# Mutating a minibinder against a Rheinheimera DUF3019 protein

The target is a DUF3019 domain-containing protein from Rheinheimera, possibly just one domain of it.

Target sequence: MMVRPGILMFTVPTLLFPLAVRAQTQLQLQLVPHICVVTEREPECNTEVKLLITGGEPQEVCVLDHDNRPDCRQHQPPAQTEINLQIHTKTNLAVQVTSRQGQPLAKTQLQLVQFQGALKRHKRGYLWNML

Starting minibinder sequence: QLFVLKDLETGKEIELTKNELKEYLHKKLGFPEYPDEKTSYFKSVKKVYKEAGLDLSDEEIKERIKEVAKELYKQNQ

Backbone model:
């Protein structure tokens, strides 16, 4: 009478799943131009810029125009989406792209630089010496 | 003669010679594909030149912008 020793060793294989490096495609925003130059005489940036939208998923993308009304396009990567924006600002301006429902998708910034004219160091130094 | 630019976010000022101002306006501000007189970039450059007392013609400004655009294209290849 033969007894079969049945040793069932269940080794739980440690499944080391490689971390899948997911290249998440995000919307990329570029302003052209990305800088607006103002002066002391004309301190408001009144200009038209081009917003370039690349990458991300196929979806509707919206940006607020100068009247705070949505300007929407169907974005179809890998094609680039272009939206012309009329800008009126005295300070750096955030440009945010949203879905039609208003969900934030991406953001960029228009930078302001002020031209202040010629430096008058010679006259400034002369005045100090006279005081 | 020096000219002053102020970064309105940081308040930092930079002082530029006439030639450095020209380089800044044409290289540092970002460049359109090809300027014409109607672009906001061209208008901004012309406004600064006028306020700086620099008498550049529209053609001189356009030619400089074209030169810089070609330089940037080479650098990005």
């Amino acid at each position: 009478m033969m007894v079969r020793p049945g040793i069932l060793m269940f080794t739980v294989p440690t499944l080391l799943f490689p971390l899948a490096v997911r290249a998440q495609t995000q919307l990329q925003l570029q302003l052209v131009p990305h800088i607006c130059v103002v002066t002391e005489r004309e301190p408001e940036c009144n200009t038209e810029v081009k917003l370039l939208i690349t990458g991300g998923e196929p979806q509707e993308v919206c940006v607020l125009d100068h009247d705070n009304r949505p300007d929407c396009r169907q974005h179809q990567p890998p094609a680039q989406t272009e939206i012309n924006l009329q800008i009126h600002t005295k300070t750096n301006l955030a440009v945010q792209v949203t879905s039609r429902q208003g969900q934030p998708l991406a953001k960029t910034q228009l930078q302001l630089v002020q031209f202040q004219g010629a430096l008058k160091r010679h006259k400034r130094g002369y005045l100090w010496n006279m005081l | 003669q020096l000219f002053v630019l102020k970064d309105l976010e940081t308040g930092k000022e930079i002082e530029l010679t006439k030639n450095e101002l020209k380089e800044y306006l044409h290289k540092k501000l970002g460049f359109p594909e090809y300027p014409d007189e109607k672009t906001s970039y061209f208008k901004s450059v012309k406004k600064v030149y006028k306020e700086a007392g620099l008498d550049l013609s529209d053609e001189e400004i356009k030619e400089r912008i074209k030169e810089v655009a070609k330089e940037l294209y080479k650098q990005n290849q």

All structures and binding effects described here are computed, and none has been measured.

## Step 1: L5E

Binder L5, in the first strand, rests against target V113 and F115. Can I order L5E without worrying about losing binding?

No, predicted binding drops sharply, and no reliable complex emerges. A charged carboxylate is probably a poor partner for these two hydrophobic side chains. The starting sequence remains the working design, the best so far and the basis for the next mutation.

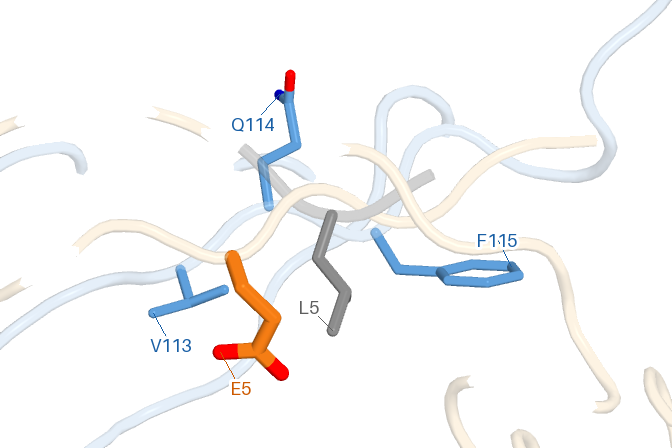
L5E laid onto the earlier pose, with the old side chain gray, the new one orange, and target V113, Q114 and F115 blue. Here and below, any dashes link polar atoms that lie close in one sampled model; the discussion ignores those that don't recur across predictions.

## Step 2: V4W and K47E

Binder V4 pairs its backbone with target Q116 and G117 and touches Q116 and L119. Binder K47, in the second helix, contacts target T39 and forms a salt bridge with E42. Do V4W and K47E weaken the interaction?

Yes, the predicted interaction weakens, and the binder's placement becomes uncertain. Tryptophan may crowd the paired strands, and glutamate may repel target E42, but their effects cannot be separated. Both mutations are dropped.

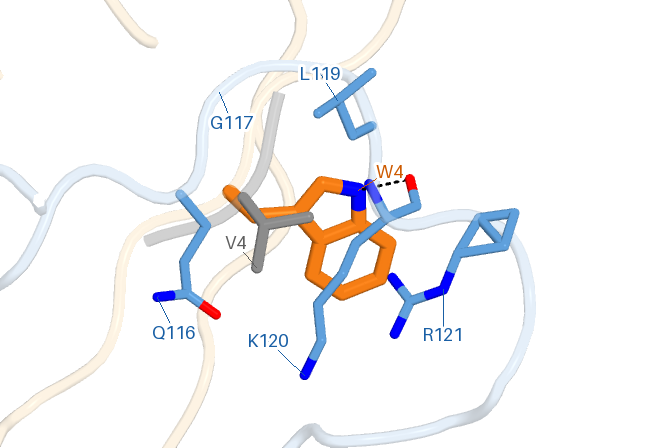
V4W beside target Q116, G117, L119, K120 and R121.

## Step 3: V4H and K28Y

Binder V4 lies against target Q116 and L119, while K28, in the first helix, only grazes target H34 and I35. If V4H and K28Y were adopted, would they be worth keeping?

No, predicted binding declines. H4 keeps the backbone hydrogen bonds but leans on target K120, and Y28 settles against H34 and I35. Binder L2 loses both its backbone bond and its packing with target L119. A ring at position 4 may disturb this end of the strand, though K28Y could also contribute.

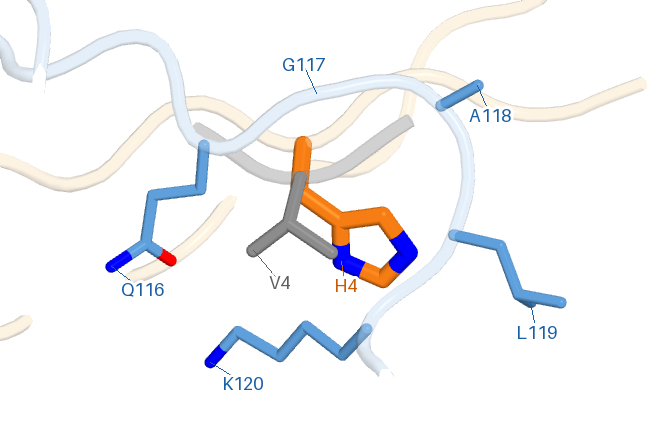
V4H near target Q116, G117, A118, L119 and K120.

## Step 4: L29N and T39I

Binder L29, in the first helix, touches target I35 and V37. The binder's own T39 sits in a loop with no lasting target contact. Do L29N and T39I cost us anything in binding?

No, predicted binding holds about level. N29 lies against target P33 and I35, and binder I39 still finds no steady partner. Binder L25 now reaches target V37 and K28 reaches I35, which may make up for the missing leucine. With no clear gain, the working design stays unchanged.

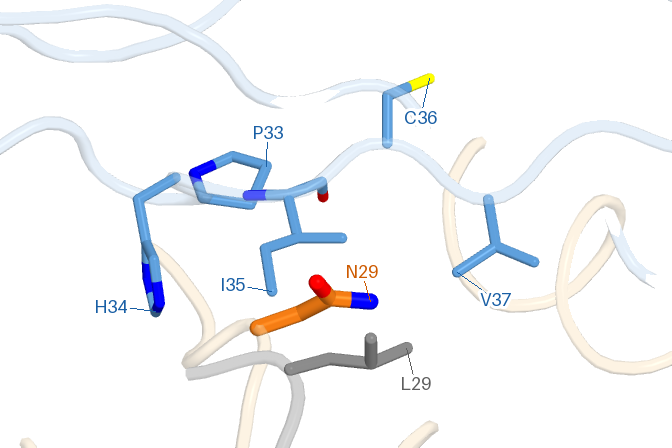
L29N beside the target stretch from P33 to V37.

## Step 5: L2V and L21E

Binder L2 meets target L119 through both backbone and side chain, and L21, in the first helix, touches target F115. Do L2V and L21E give better affinity than the working design has?

No, predicted affinity is much poorer, and the model finds no dependable binding arrangement. Placing a charge against the ring of target F115 is a plausible cause, although this step does not isolate L21E. Neither mutation is kept.

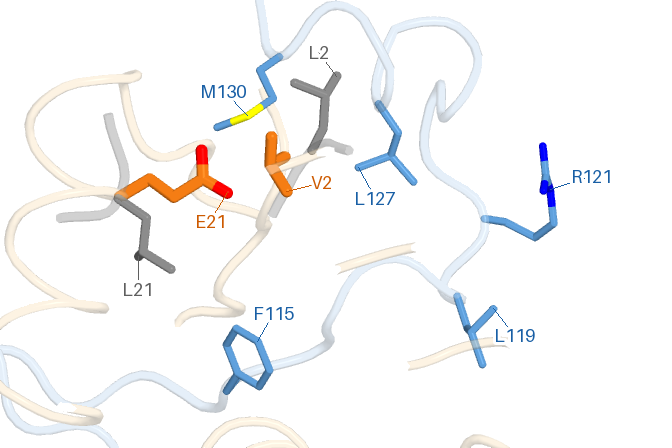
L2V and L21E with target F115, L119, R121, L127 and M130.

## Step 6: F3L

Binder F3, in the first strand, lies against target F115 and A118. I'm planning to introduce F3L. What happens to binding?

Predicted binding increases greatly, and F3L enters the working design. L3 keeps both partners. Binder Y24 and K28 gain contact with target I35, and L29 with P33, while L29 and V48 leave target V37 and K47 loses its salt bridge to E42. The smaller, more flexible leucine may let the binder seat itself better while preserving hydrophobic contact.

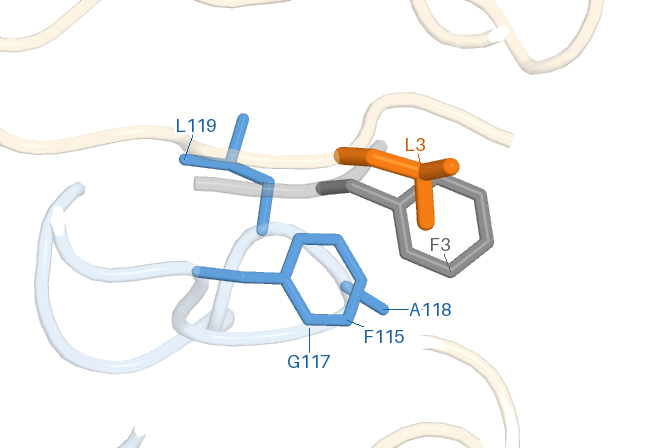
F3L beside target F115, G117, A118 and L119.

## Step 7: E51L

Binder E51, in the second helix, touches target T39 and F115. Can I order E51L without worrying about losing binding?

No, binding is expected to fall steeply, so E51 stays. L51 keeps target F115 but loses T39. Binder L21 also leaves F115, and S44 and K47 lose contacts with target V37, although the K47 salt bridge returns. Glutamate may suit this partly polar spot because its carbon chain can lie on the ring while its tip stays hydrated.

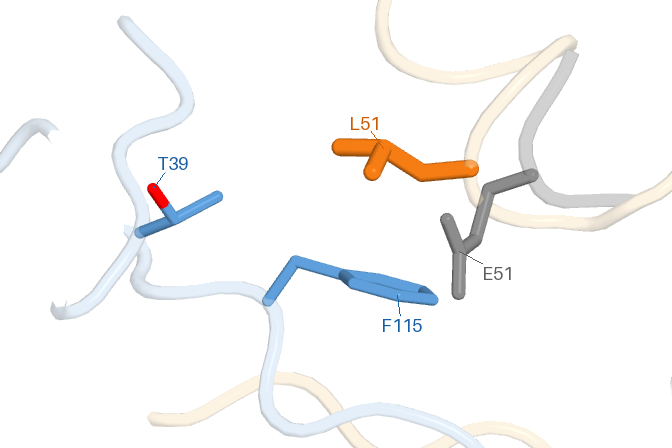
E51L near target T39 and F115, with the old binder laid onto the new pose.

## Step 8: E9D and L21I

Binder E9, in a loop, touches and hydrogen-bonds to target N92, while L21 contacts target F115. Do E9D and L21I weaken the interaction?

Yes, the predicted interaction is far weaker, and both are discarded. D9 still touches target N92 but loses the hydrogen bond, perhaps because it is shorter. I21 meets target M130 instead of F115. Either loss could matter, and new contacts with target Y126, L127 and L131 do not compensate.

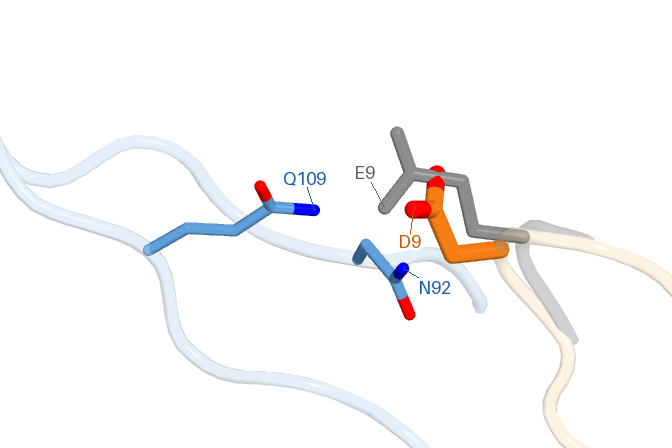
E9D near target N92 and Q109, with the old binder laid onto the new pose.

## Step 9: D7T and S44F

Binder D7, in the first strand, brushes target Q111 and L112. Binder S44, in the second helix, sits against target V37. Would D7T and S44F be worth keeping for binding purposes?

No, predicted binding declines severely, with no trustworthy complex to inspect. Phenylalanine may not fit where serine approaches the target so closely, but a role for D7T cannot be excluded.

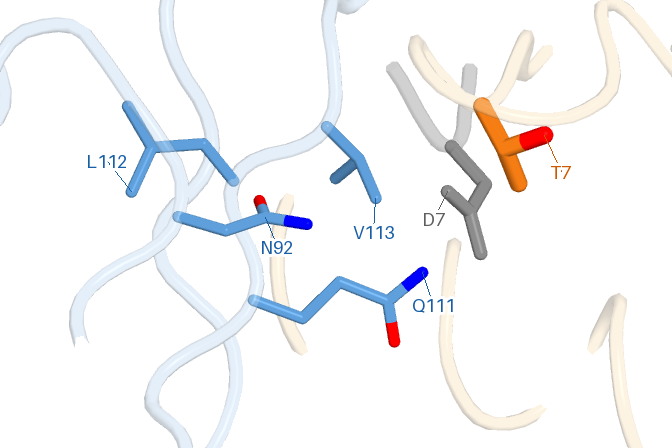
D7T beside target N92, Q111, L112 and V113.

## Step 10: K50D

Binder K50, in the second helix, forms a salt bridge with target E42. Does K50D cost us anything in binding?

Yes, a great deal of predicted binding is lost, so the lysine stays. D50 has no consistent target contact. The target loop here carries E42 and E44, so a long, positive side chain probably suits it much better than a short, negative one.

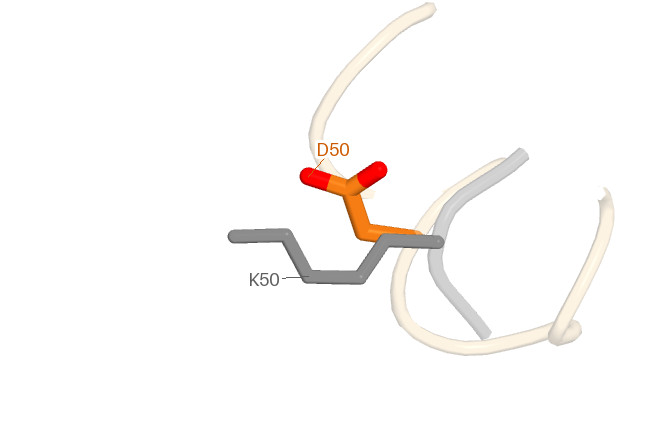
K50D with the old binder laid onto the new pose and no target residue near enough to draw.

## Step 11: L2E and K27Q

Binder L2 packs against target L119 and bonds to its backbone. Binder K27, in the first helix, has no regular target partner. Do L2E and K27Q give better affinity than the working design has?

Yes, predicted affinity is better, and both join F3L in the working design. E2 gives up the packing but keeps the backbone bond, and Q27 stays clear of the target. Binder L3 gains target Y126 and L127, and K18 also reaches L127. Closer contact with the target's hydrophobic tail may explain the gain, but neither mutation can be credited alone.

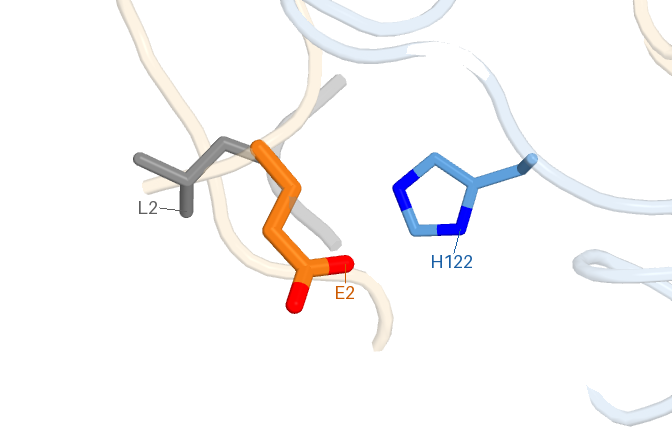
L2E near target H122, with the old binder laid onto the new pose.

## Step 12: K28R and F31Q

Binder K28 now lies against target H34 and I35, while F31, in a loop, makes no steady target contact. I'm planning to introduce K28R and F31Q. What happens to binding?

Predicted binding decreases, and the pair is set aside. R28 keeps both partners, and Q31 gains none. The losses lie elsewhere: binder L3 leaves target Y126, L5 leaves V113, and K18 leaves L127. This suggests an indirect effect, without showing which mutation causes it.

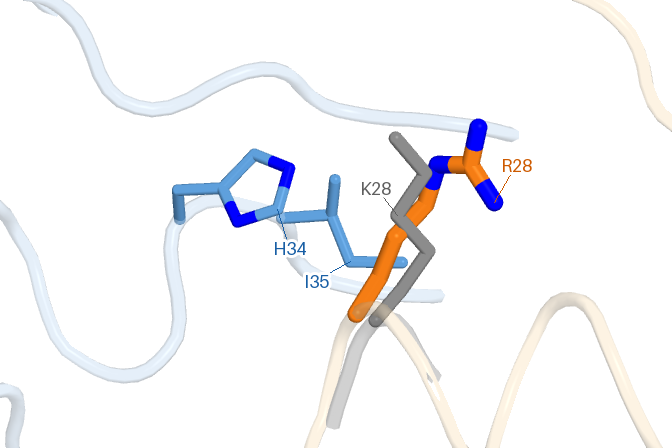
K28R beside target H34 and I35.

## Step 13: V68T

Binder V68, in the third helix, touches L131, the target's last residue. Can I order V68T without worrying about losing binding?

No, predicted binding drops, so V68 stays. T68 only skims target L131, and binder L3, K18 and L25 lose target Y126, L127 and M130, respectively. Binder E51 also comes near the like-charged target E40. Threonine is about valine's size, so its polar hydroxyl is the likely reason the hydrophobic tail sits less well.

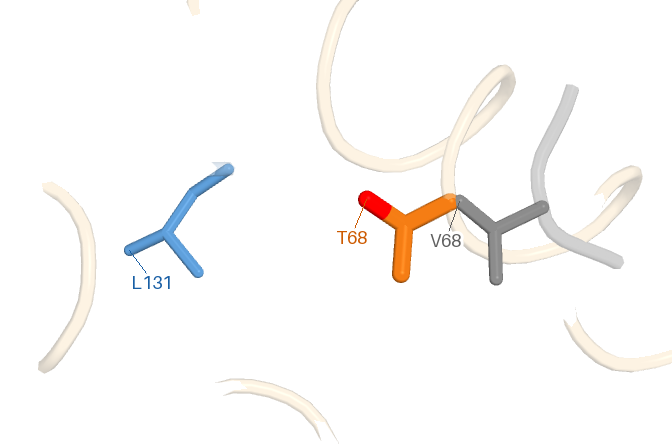
V68T beside target L131.

## Step 14: L5F and K28R

Binder L5 contacts target V113 and F115, and K28 contacts target H34 and I35. Do L5F and K28R weaken the interaction?

Yes, the predicted interaction weakens greatly, and neither is kept. The binder shifts, with F5 adding target V37 to its partners and R28 left grazing target E42. Binder V4 and E15 lose target L119, and E9 loses its hydrogen bond to Q109. The larger ring may force the move, though this pair alone cannot establish that.

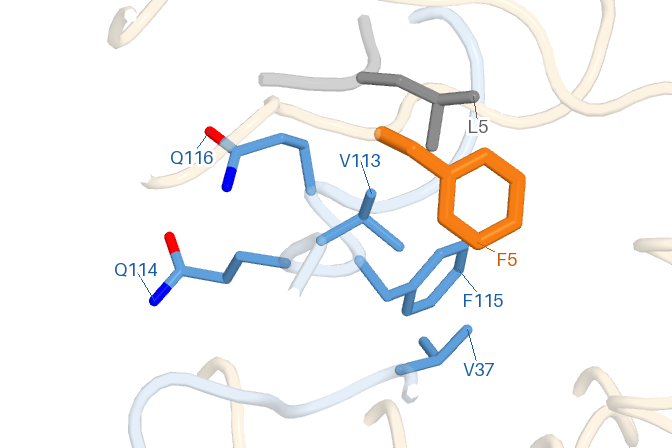
L5F among target V37, V113, Q114, F115 and Q116.

## Step 15: L5F

The working design still has L5 against target V113 and F115. If L5F were adopted by itself, would it be worth keeping?

No, predicted binding again declines sharply, so L5F is enough to cause a large loss. F5 touches target V37, V113 and F115, but the binder moves, parting L3 from target A118, E9 from Q109 and E15 from L119. Taken with L5E, this suggests the site needs a hydrophobic side chain of about leucine's size.

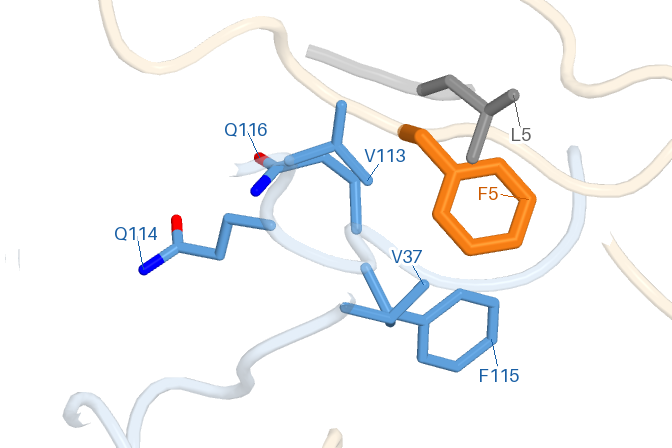
L5F alone, with target V37, V113, Q114, F115 and Q116.

## Step 16: F31Q

Binder F31 sits in its loop without a lasting target contact. Does F31Q by itself cost us anything in binding?

Yes, predicted binding is lost, and F31 stays. Q31 also lacks a target partner, yet binder L3 loses target Y126 and L127, and K18 loses L127. Direct contacts at position 31 do not explain this; the phenylalanine may support the binder's own fold. F31Q could therefore account for the decline in step 12, leaving the effect of K28R unresolved.

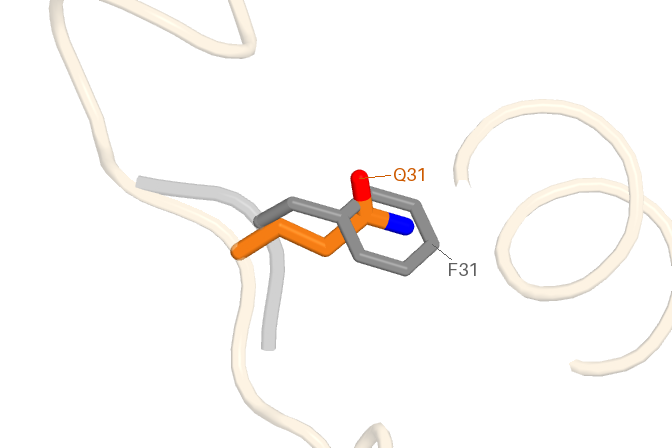
F31Q with the old binder laid onto the new pose and no target residue close enough to show.

## What this target wants from a binder

The best design comes from step 11 and carries L2E, F3L and K27Q. It is predicted to bind far better than the starting design, with a confidently modelled interface.

Final sequence: QELVLKDLETGKEIELTKNELKEYLHQKLGFPEYPDEKTSYFKSVKKVYKEAGLDLSDEEIKERIKEVAKELYKQNQ

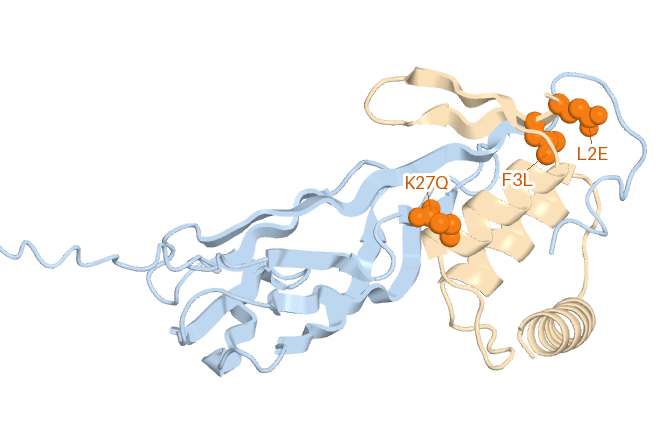
The whole final complex, with the target pale blue, the binder pale orange and the mutated side chains as orange spheres.

The predictions favor a binder strand that pairs with the target's backbone, through binder positions 2, 4, 6 and 8 and target L112 to L119. Position 2 can be polar while keeping its backbone bond. Valine is the safer choice at position 4, where both ring substitutions appear in weaker predicted binders.

Around target F115, the predictions favor moderately sized hydrophobic side chains. Leucine outperforms phenylalanine at binder positions 3 and 5, and L21 is worth retaining, although it is only mutated alongside other residues. The target's tail, Y126 to L131, meets a largely hydrophobic surface that includes binder L3, L25, V45, Y49 and V68, and valine is preferred to threonine at 68.

At the polar margins, the models favor binder K50 opposite target E42 and E51 between target T39 and F115. Less certainly, they favor E9 reaching target N92 and Q109, and a small residue at binder position 44.

The predictions argue against charge or extra bulk at binder position 5, an acid at 50, leucine at 51, and glutamine in place of F31, even though F31 has no steady contact with the target.